Tuning a nanobody against pyocin activator protein PrtN

The starting design was a 113-residue nanobody set against a mostly helical surface of pyocin activator protein PrtN. All structures and binding outcomes described here were computed, not measured.

Target sequence: MSNTFAMLLAKHKATSLSLTEVREGYFPHLKTDKSLRALITKGEIKLPTFKAHPSRVAPLRVRVEDLATYLDTQAQTAA

Starting nanobody: QVQLQESGGGLVQPGGSLRLSCAASGTDAGFINVGWYRQAPGKERELVASINPLGVADYAESVEGRFTISRDNVKNTLYLQMNSLKPEDTAMYYCRDFVDKSWGQGTQVTVSS

The two are predicted to dock like this:
Amino acid sequence: MSNTFAMLLAKHKATSLSLTEVREGYFPHLKTDKSLRALITKGEIKLPTFKAHPSRVAPLRVRVEDLATYLDTQAQTAA
Amino acid sequence: QVQLQESGGGLVQPGGSLRLSCAASGTDAGFINVGWYRQAPGKERELVASINPLGVADYAESVEGRFTISRDNVKNTLYLQMNSLKPEDTAMYYCRDFVDKSWGQGTQVTVSS
């Protein structure tokens, strides 16, 4: 378990987050969930998503482990 | 349950510098993604700078090159170094914890000749 993953688990006390939670907490410059979803779909934000239920209308979620990987990758690239 | 307290504001002449601090207290959840907003009279709050837990910072175009955000994860303290201040930087400055969705009470920065 990475240090970033452990930190996010302790903070969120959950293994996944809604797309809204991810946007508000980690992409505050994006004003809508649609904007975040579009950037993810285009591959500009390399963040895997999933649906907890096999339904076309089920909301997208993000695994905390994948968010941690994204943040670690950002730090390496920014350095 | 996080309490945020800003400090370091004041009155300064154009071209001057100020360093703002934001201290977190309450439950022992450290900062994750945090930043500074400002609100001038009659305007909406605007995001000025943010920094993630690994130190990656982002800035509004209007302050890039003049302001530096930093954090001390041991002290749970967020800083904003403001250099080359201009009258348009006059505003109430607020600390924001994006994950806890917490705001501080604000610290006033006034830049006037």

Numbering runs sequentially along each chain, not by an antibody scheme. In the binder's first recognition loop, CDR1, Gly30, Ile32 and Asn33 met target Met7, Lys11, Gly25 and Tyr26. CDR2 rested on target Met7 and the helix from Leu71 to Ala78, while framework Leu47 lay against target Pro28 and His29. CDR3 supplied the hydrophobic Phe98 and Val99, plus salt bridges to target Lys11 and Glu24.

1. Asn33Asp+Val99Ile changed an asparagine that hydrogen-bonded to the target's Gly25 backbone and touched Tyr26, and a valine that sat against target Lys11, His12 and Tyr26. Predicted affinity fell sharply from the starting design. The variant had no reliable bound position. Aspartate may have failed to replace the amide's hydrogen bond, though this pair alone could not establish that.

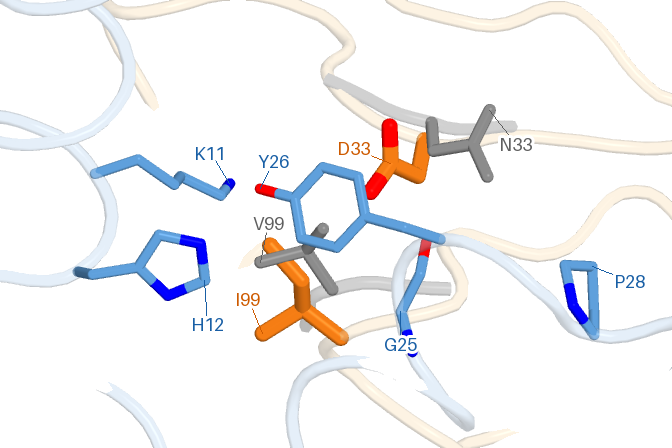
Asn33Asp+Val99Ile laid onto the earlier design's pose, with old side chains gray, new ones orange, and target Lys11, His12, Gly25, Tyr26 and Pro28 blue. The close-ups each come from a single predicted structure, whose polar contacts are dashed; the text goes by what most predictions agree on, which may be fewer bonds.

2. Val56Phe+Phe98Val altered the CDR2 contact with target Ala75 and Ala78 and the CDR3 contact with target Gly25 and Pro28. By the model, this variant was far less likely to bind. It could not be placed with confidence, perhaps because of crowding at position 56, lost packing at 98, or both.

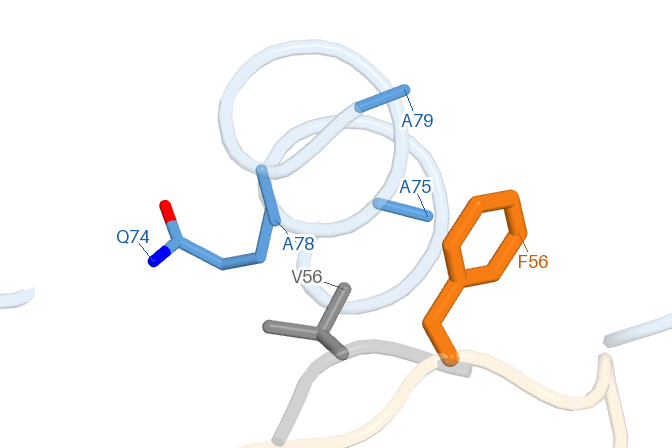
Val56Phe beside target Gln74, Ala75, Ala78 and Ala79.

3. Gly30Thr+Val99Ile replaced a glycine whose backbone hydrogen-bonded to target Lys11, along with the valine on target Lys11, His12 and Tyr26. Predicted affinity rose, making this the best design so far. Thr30 kept the backbone bond, while Ile99 retained valine's contacts and added target Gly25. The extra carbon may have improved the fit, although either mutation could have contributed. The result also pointed to Asn33Asp as the likelier problem in variant 1.

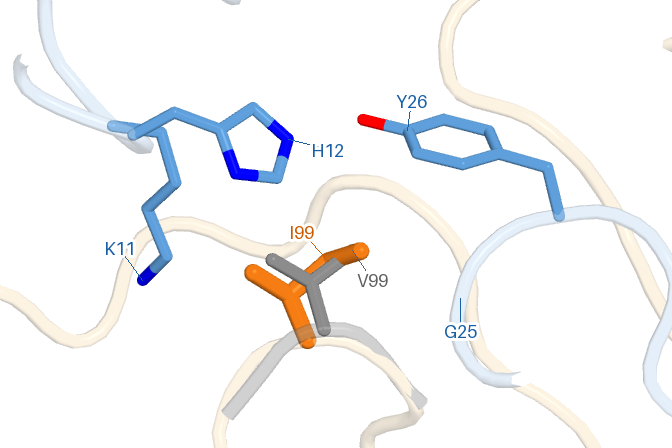
Val99Ile among target Lys11, His12, Gly25 and Tyr26.

4. Asp58Ser, made on this new background, changed a CDR2 residue that only grazed target His29. Predicted affinity held steady, and the mutation was not kept. Serine made no lasting target contact, suggesting that the aspartate had contributed little.

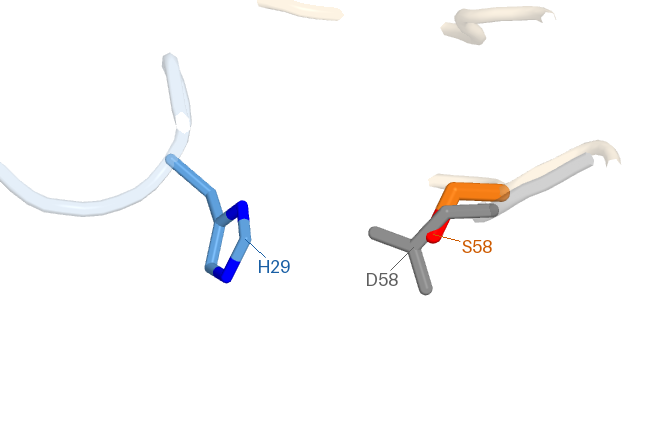
Asp58Ser near target His29.

5. Ile32Tyr+Leu54His replaced two aliphatic residues, the first against target Met7, Lys11 and Tyr26, the second against target Leu71, Asp72 and Ala75. The variant was predicted to bind much worse than the best design so far. No dependable complex emerged. Polar rings may have fitted these largely nonpolar patches poorly, but their separate effects were unknown.

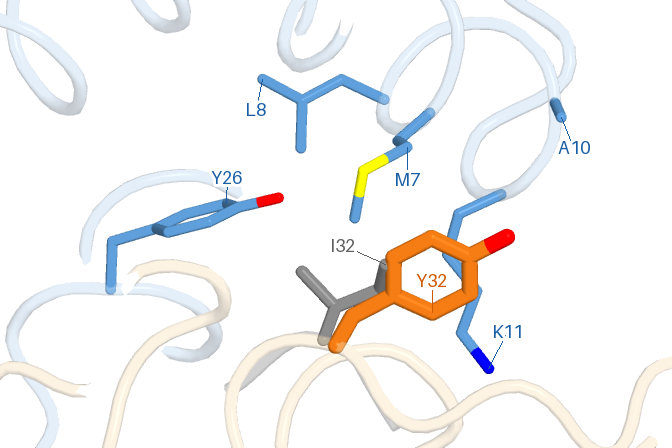
Ile32Tyr with target Met7, Leu8, Ala10, Lys11 and Tyr26.

6. Pro53Val swapped the CDR2 proline resting on target Met7. Predicted affinity increased, and Val53 joined Thr30 and Ile99 in the best design so far. Valine still touched Met7, while binder Ile32 lost target Met7 and binder Asn33 stopped packing against target Tyr26. The contacts did not explain the gain; a branched side chain or a freer backbone may have suited the methionine better.

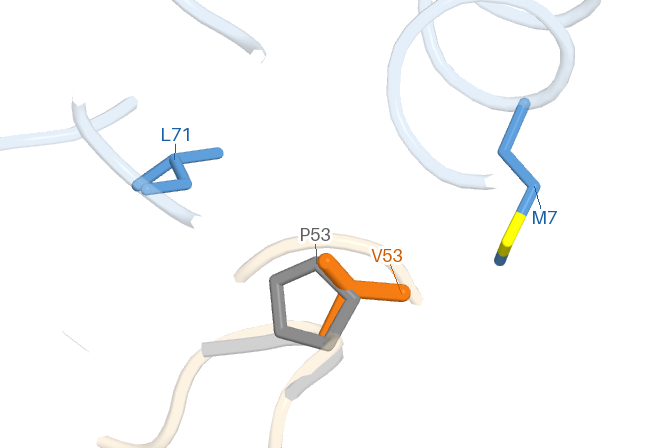
Pro53Val beside target Met7 and Leu71.

7. Asp58Glu lengthened the acidic side chain that brushed target His29. Predicted binding was essentially unchanged, so aspartate stayed. Glutamate made only glancing contact with target His29 and Gln74, probably too little to matter.

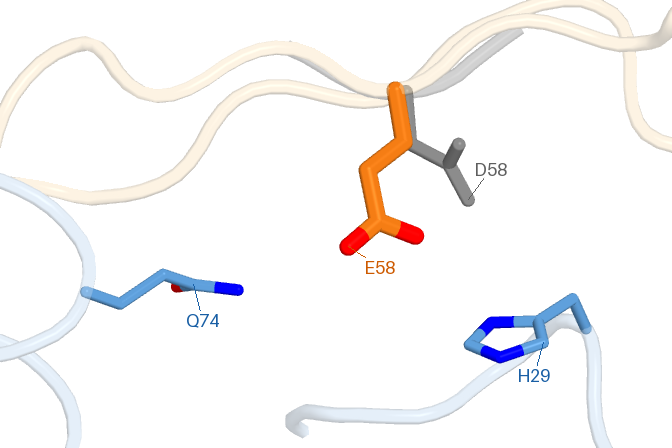
Asp58Glu near target His29 and Gln74.

8. Asp58Leu put a hydrophobic residue in place of the same aspartate at the edge of target His29. The model found it about as likely to bind, and it was set aside. Leucine did pack against His29, so a closer contact here apparently offered no net benefit.

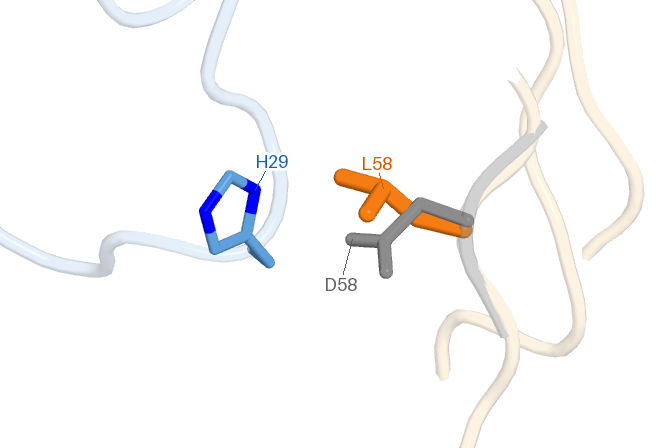
Asp58Leu next to target His29.

9. Asp100Tyr replaced the CDR3 aspartate that formed a salt bridge with target Lys11. Predicted affinity stayed level, leaving the best design so far unchanged. Tyrosine packed against Lys11 instead. Binder Asp28, Ile32 and Lys101 gained packing contacts, but Asp28 lost its backbone bond to target Lys11 and its salt bridge to target Lys13. The gains and losses may have cancelled.

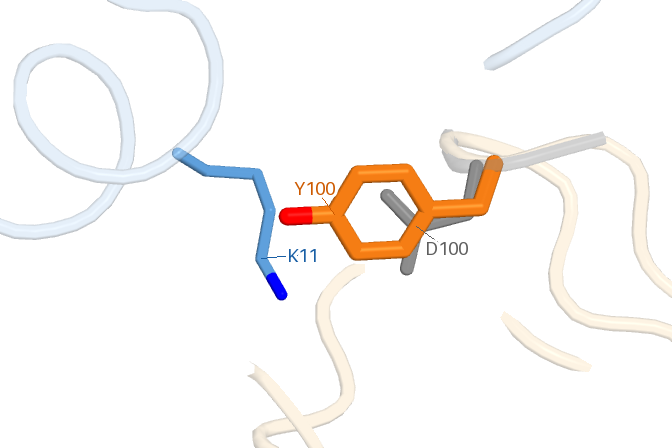
Asp100Tyr beside target Lys11.

10. Asp28Ser changed a CDR1 residue with salt bridges to target Lys11 and Lys13 and a backbone hydrogen bond to Lys11. The variant was predicted to bind about equally well and was not adopted. Serine kept only the backbone bond. Binder Asp97 picked up a salt bridge to Lys11 and binder Ile32 regained target Met7, which may have compensated.

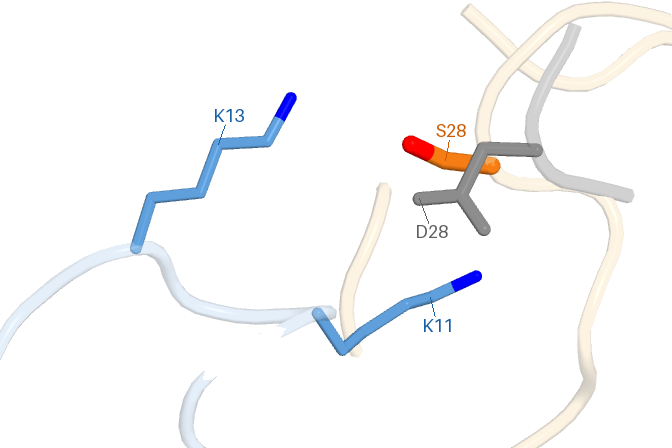
Asp28Ser with target Lys11 and Lys13.

11. Ile99Trp enlarged the residue nestled among target Lys11, His12, Gly25 and Tyr26. A large decrease in predicted affinity followed. Tryptophan kept Lys11 and His12 but traded Gly25 and Tyr26 for target Leu17 and Glu21, and binder Asp28 lost its backbone bond to Lys11. The ring was probably too bulky for the space isoleucine had filled.

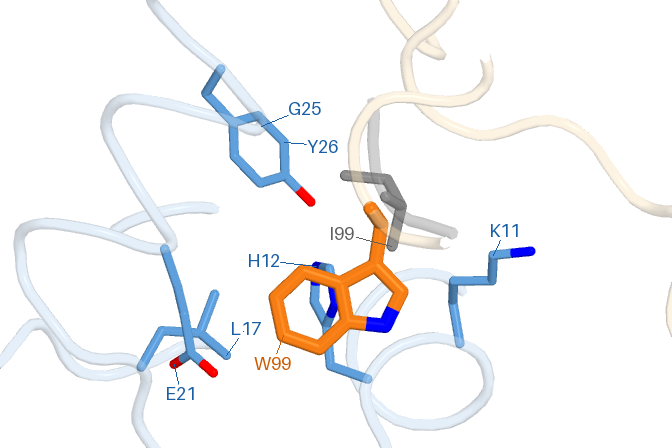
Ile99Trp among target Lys11, His12, Leu17, Glu21, Gly25 and Tyr26.

12. Asp28Tyr+Phe98Trp changed the aspartate paired with target Lys11 and Lys13 and the phenylalanine lying on target Gly25 and Pro28. Predicted affinity fell steeply. Tyr28 kept the backbone bond and exchanged its salt bridges for packing and a hydrogen bond with Lys13, while Trp98 kept phenylalanine's partners. Binder Asn52 and Val56 both lost contact with target Gln74, hinting that added bulk at one or both sites had shifted the nanobody.

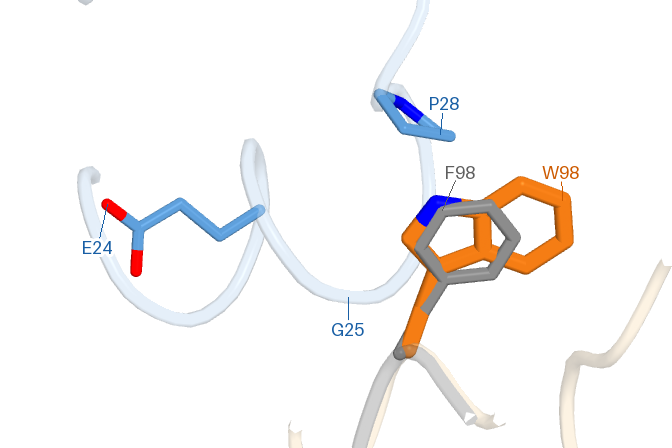
Phe98Trp beside target Glu24, Gly25 and Pro28.

13. Asp100Phe substituted a nonpolar ring for the CDR3 aspartate bridging to target Lys11. This variant was less likely to bind, by the model. Phenylalanine packed against Lys11 without the charge pairing, and binder Asp28 lost its bridge to target Lys13. Tyrosine had made similar trades at no cost, so the contacts left the difference unexplained; its hydroxyl may have better suited these charged surroundings.

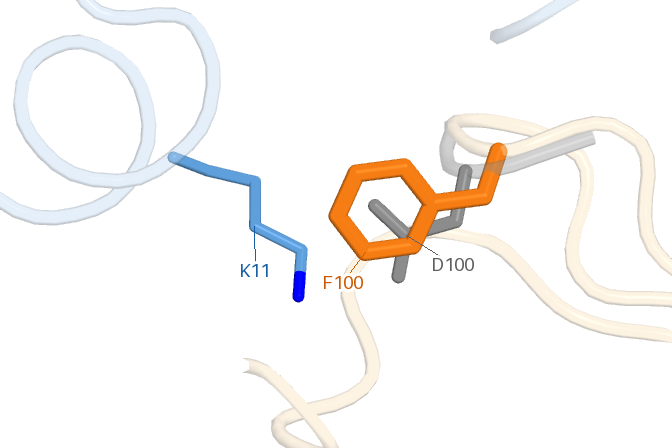
Asp100Phe next to target Lys11.

14. Phe98Asp put a small acid in place of the ring covering target Gly25 and Pro28. The nanobody was predicted to bind far worse. Aspartate touched only Gly25, and contacts gained elsewhere did not rescue it. The likely cost was replacing a hydrophobic cover for the proline with an unpaired charge.

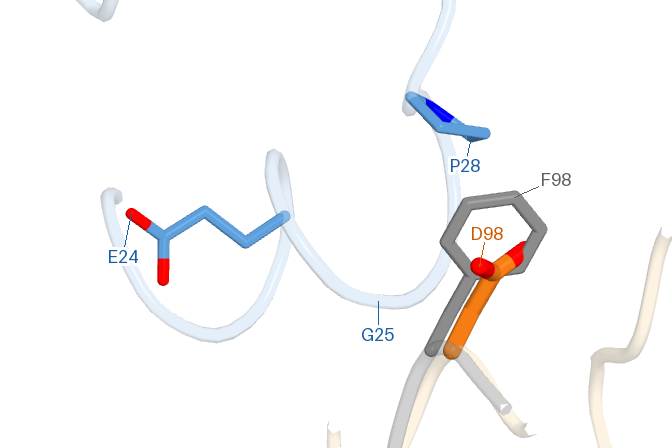
Phe98Asp with target Glu24, Gly25 and Pro28.

15. Ile32Met exchanged the branched side chain on target Lys11 and Tyr26 for a flexible one. Predicted affinity decreased. Methionine kept Lys11 but lost Tyr26, and binder Asp28 lost its bridge to target Lys13. That bridge had been dispensable in variants 9 and 10, so the missing tyrosine contact seemed the likelier cause.

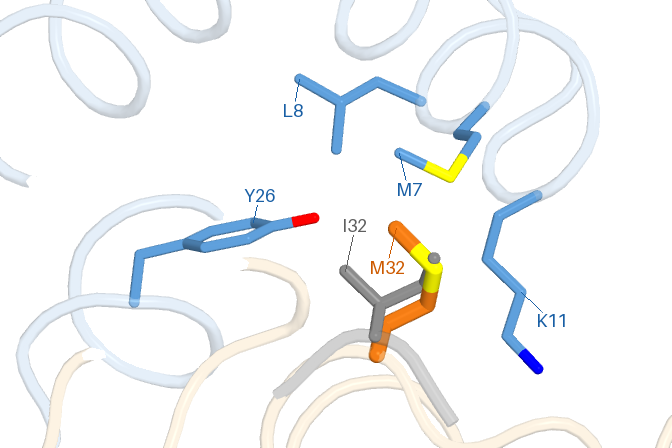
Ile32Met among target Met7, Leu8, Lys11 and Tyr26.

16. Asp28Asn+Val56Ile neutralized the partner of target Lys11 and Lys13 and enlarged a valine that by then touched target Gln74 and Ala75. Predicted affinity barely moved, and neither mutation was carried forward. Asn28 held Lys11 through hydrogen bonds and packing, while Ile56 touched only Ala75 and binder Asn52 lost its bond to Gln74. As in variant 10, binder Asp97 bridged to Lys11, possibly offsetting the losses.

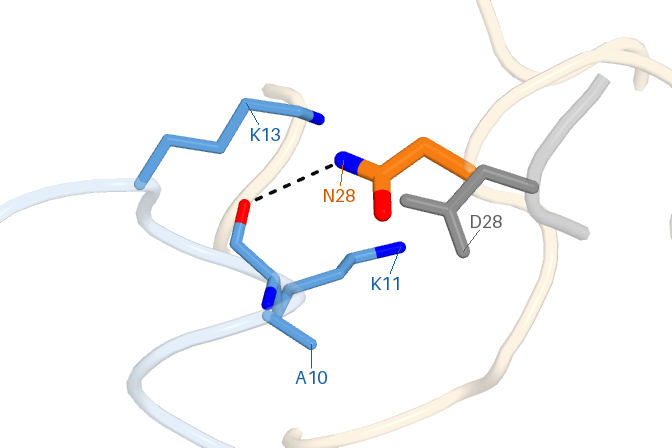
Asp28Asn near target Ala10, Lys11 and Lys13.

17. Asp100Glu added one carbon to the CDR3 side chain salt-bridged to target Lys11. The variant was predicted to bind better and became the best design so far. Glutamate kept the bridge and also packed against the lysine. Its length probably let it combine aspartate's charge pairing with the packing that the aromatic residues had offered.

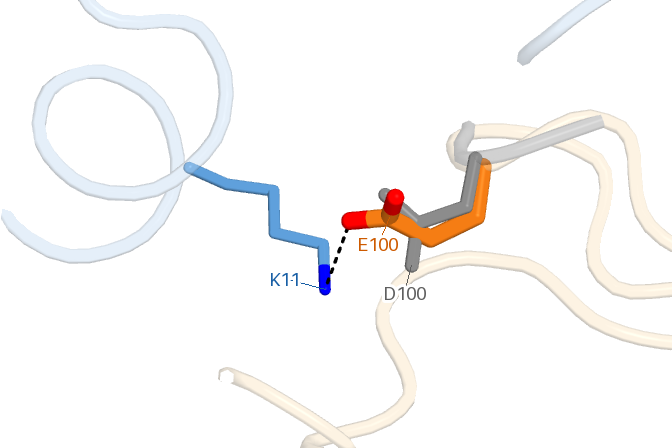
Asp100Glu beside target Lys11.

The best design overall carried Gly30Thr+Pro53Val+Val99Ile+Asp100Glu. It was predicted to bind far better than the starting nanobody, with a confidently modelled interface.

Final nanobody: QVQLQESGGGLVQPGGSLRLSCAASGTDATFINVGWYRQAPGKERELVASINVLGVADYAESVEGRFTISRDNVKNTLYLQMNSLKPEDTAMYYCRDFIEKSWGQGTQVTVSS

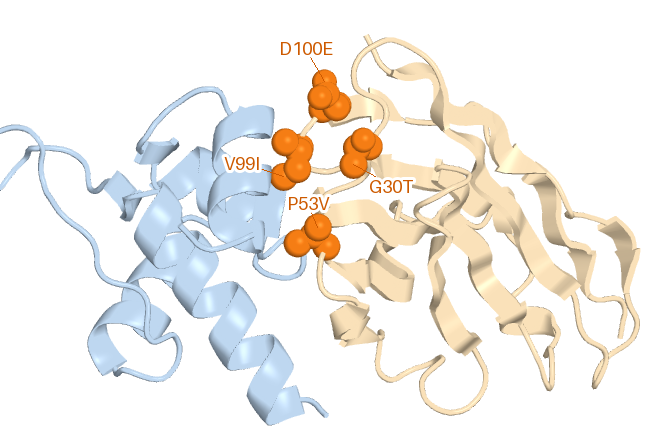
The whole final complex, with the target pale blue, the binder pale orange and side chains that differ from the start as orange spheres.

The predictions favored a binder that surrounded PrtN's Lys11, using backbone hydrogen bonds from binder positions 28 and 30 and a glutamate at 100 long enough both to pair with the charge and to pack. They also favored branched hydrophobic residues: isoleucines at 32 and 99 against target Lys11 and Tyr26, and valine at 53 against target Met7. Phenylalanine at 98 remained the preferred cover for target Gly25 and Pro28.

Binder Asn33 on the target's Gly25 backbone, and binder Leu54 and Val56 on the helix around target Ala75, looked worth preserving, though they were changed only in paired mutations. Binder Leu47, Asn52 and Lys101 completed the interface and were never varied. Position 58 was indifferent to the residues tried, and position 28 tolerated small neutral polar ones. The predictions argued against tryptophan at 99, aspartate at 98, methionine at 32 and phenylalanine at 100, and less certainly against an acid at 33 or new, larger rings at 28, 32, 54, 56 and 98.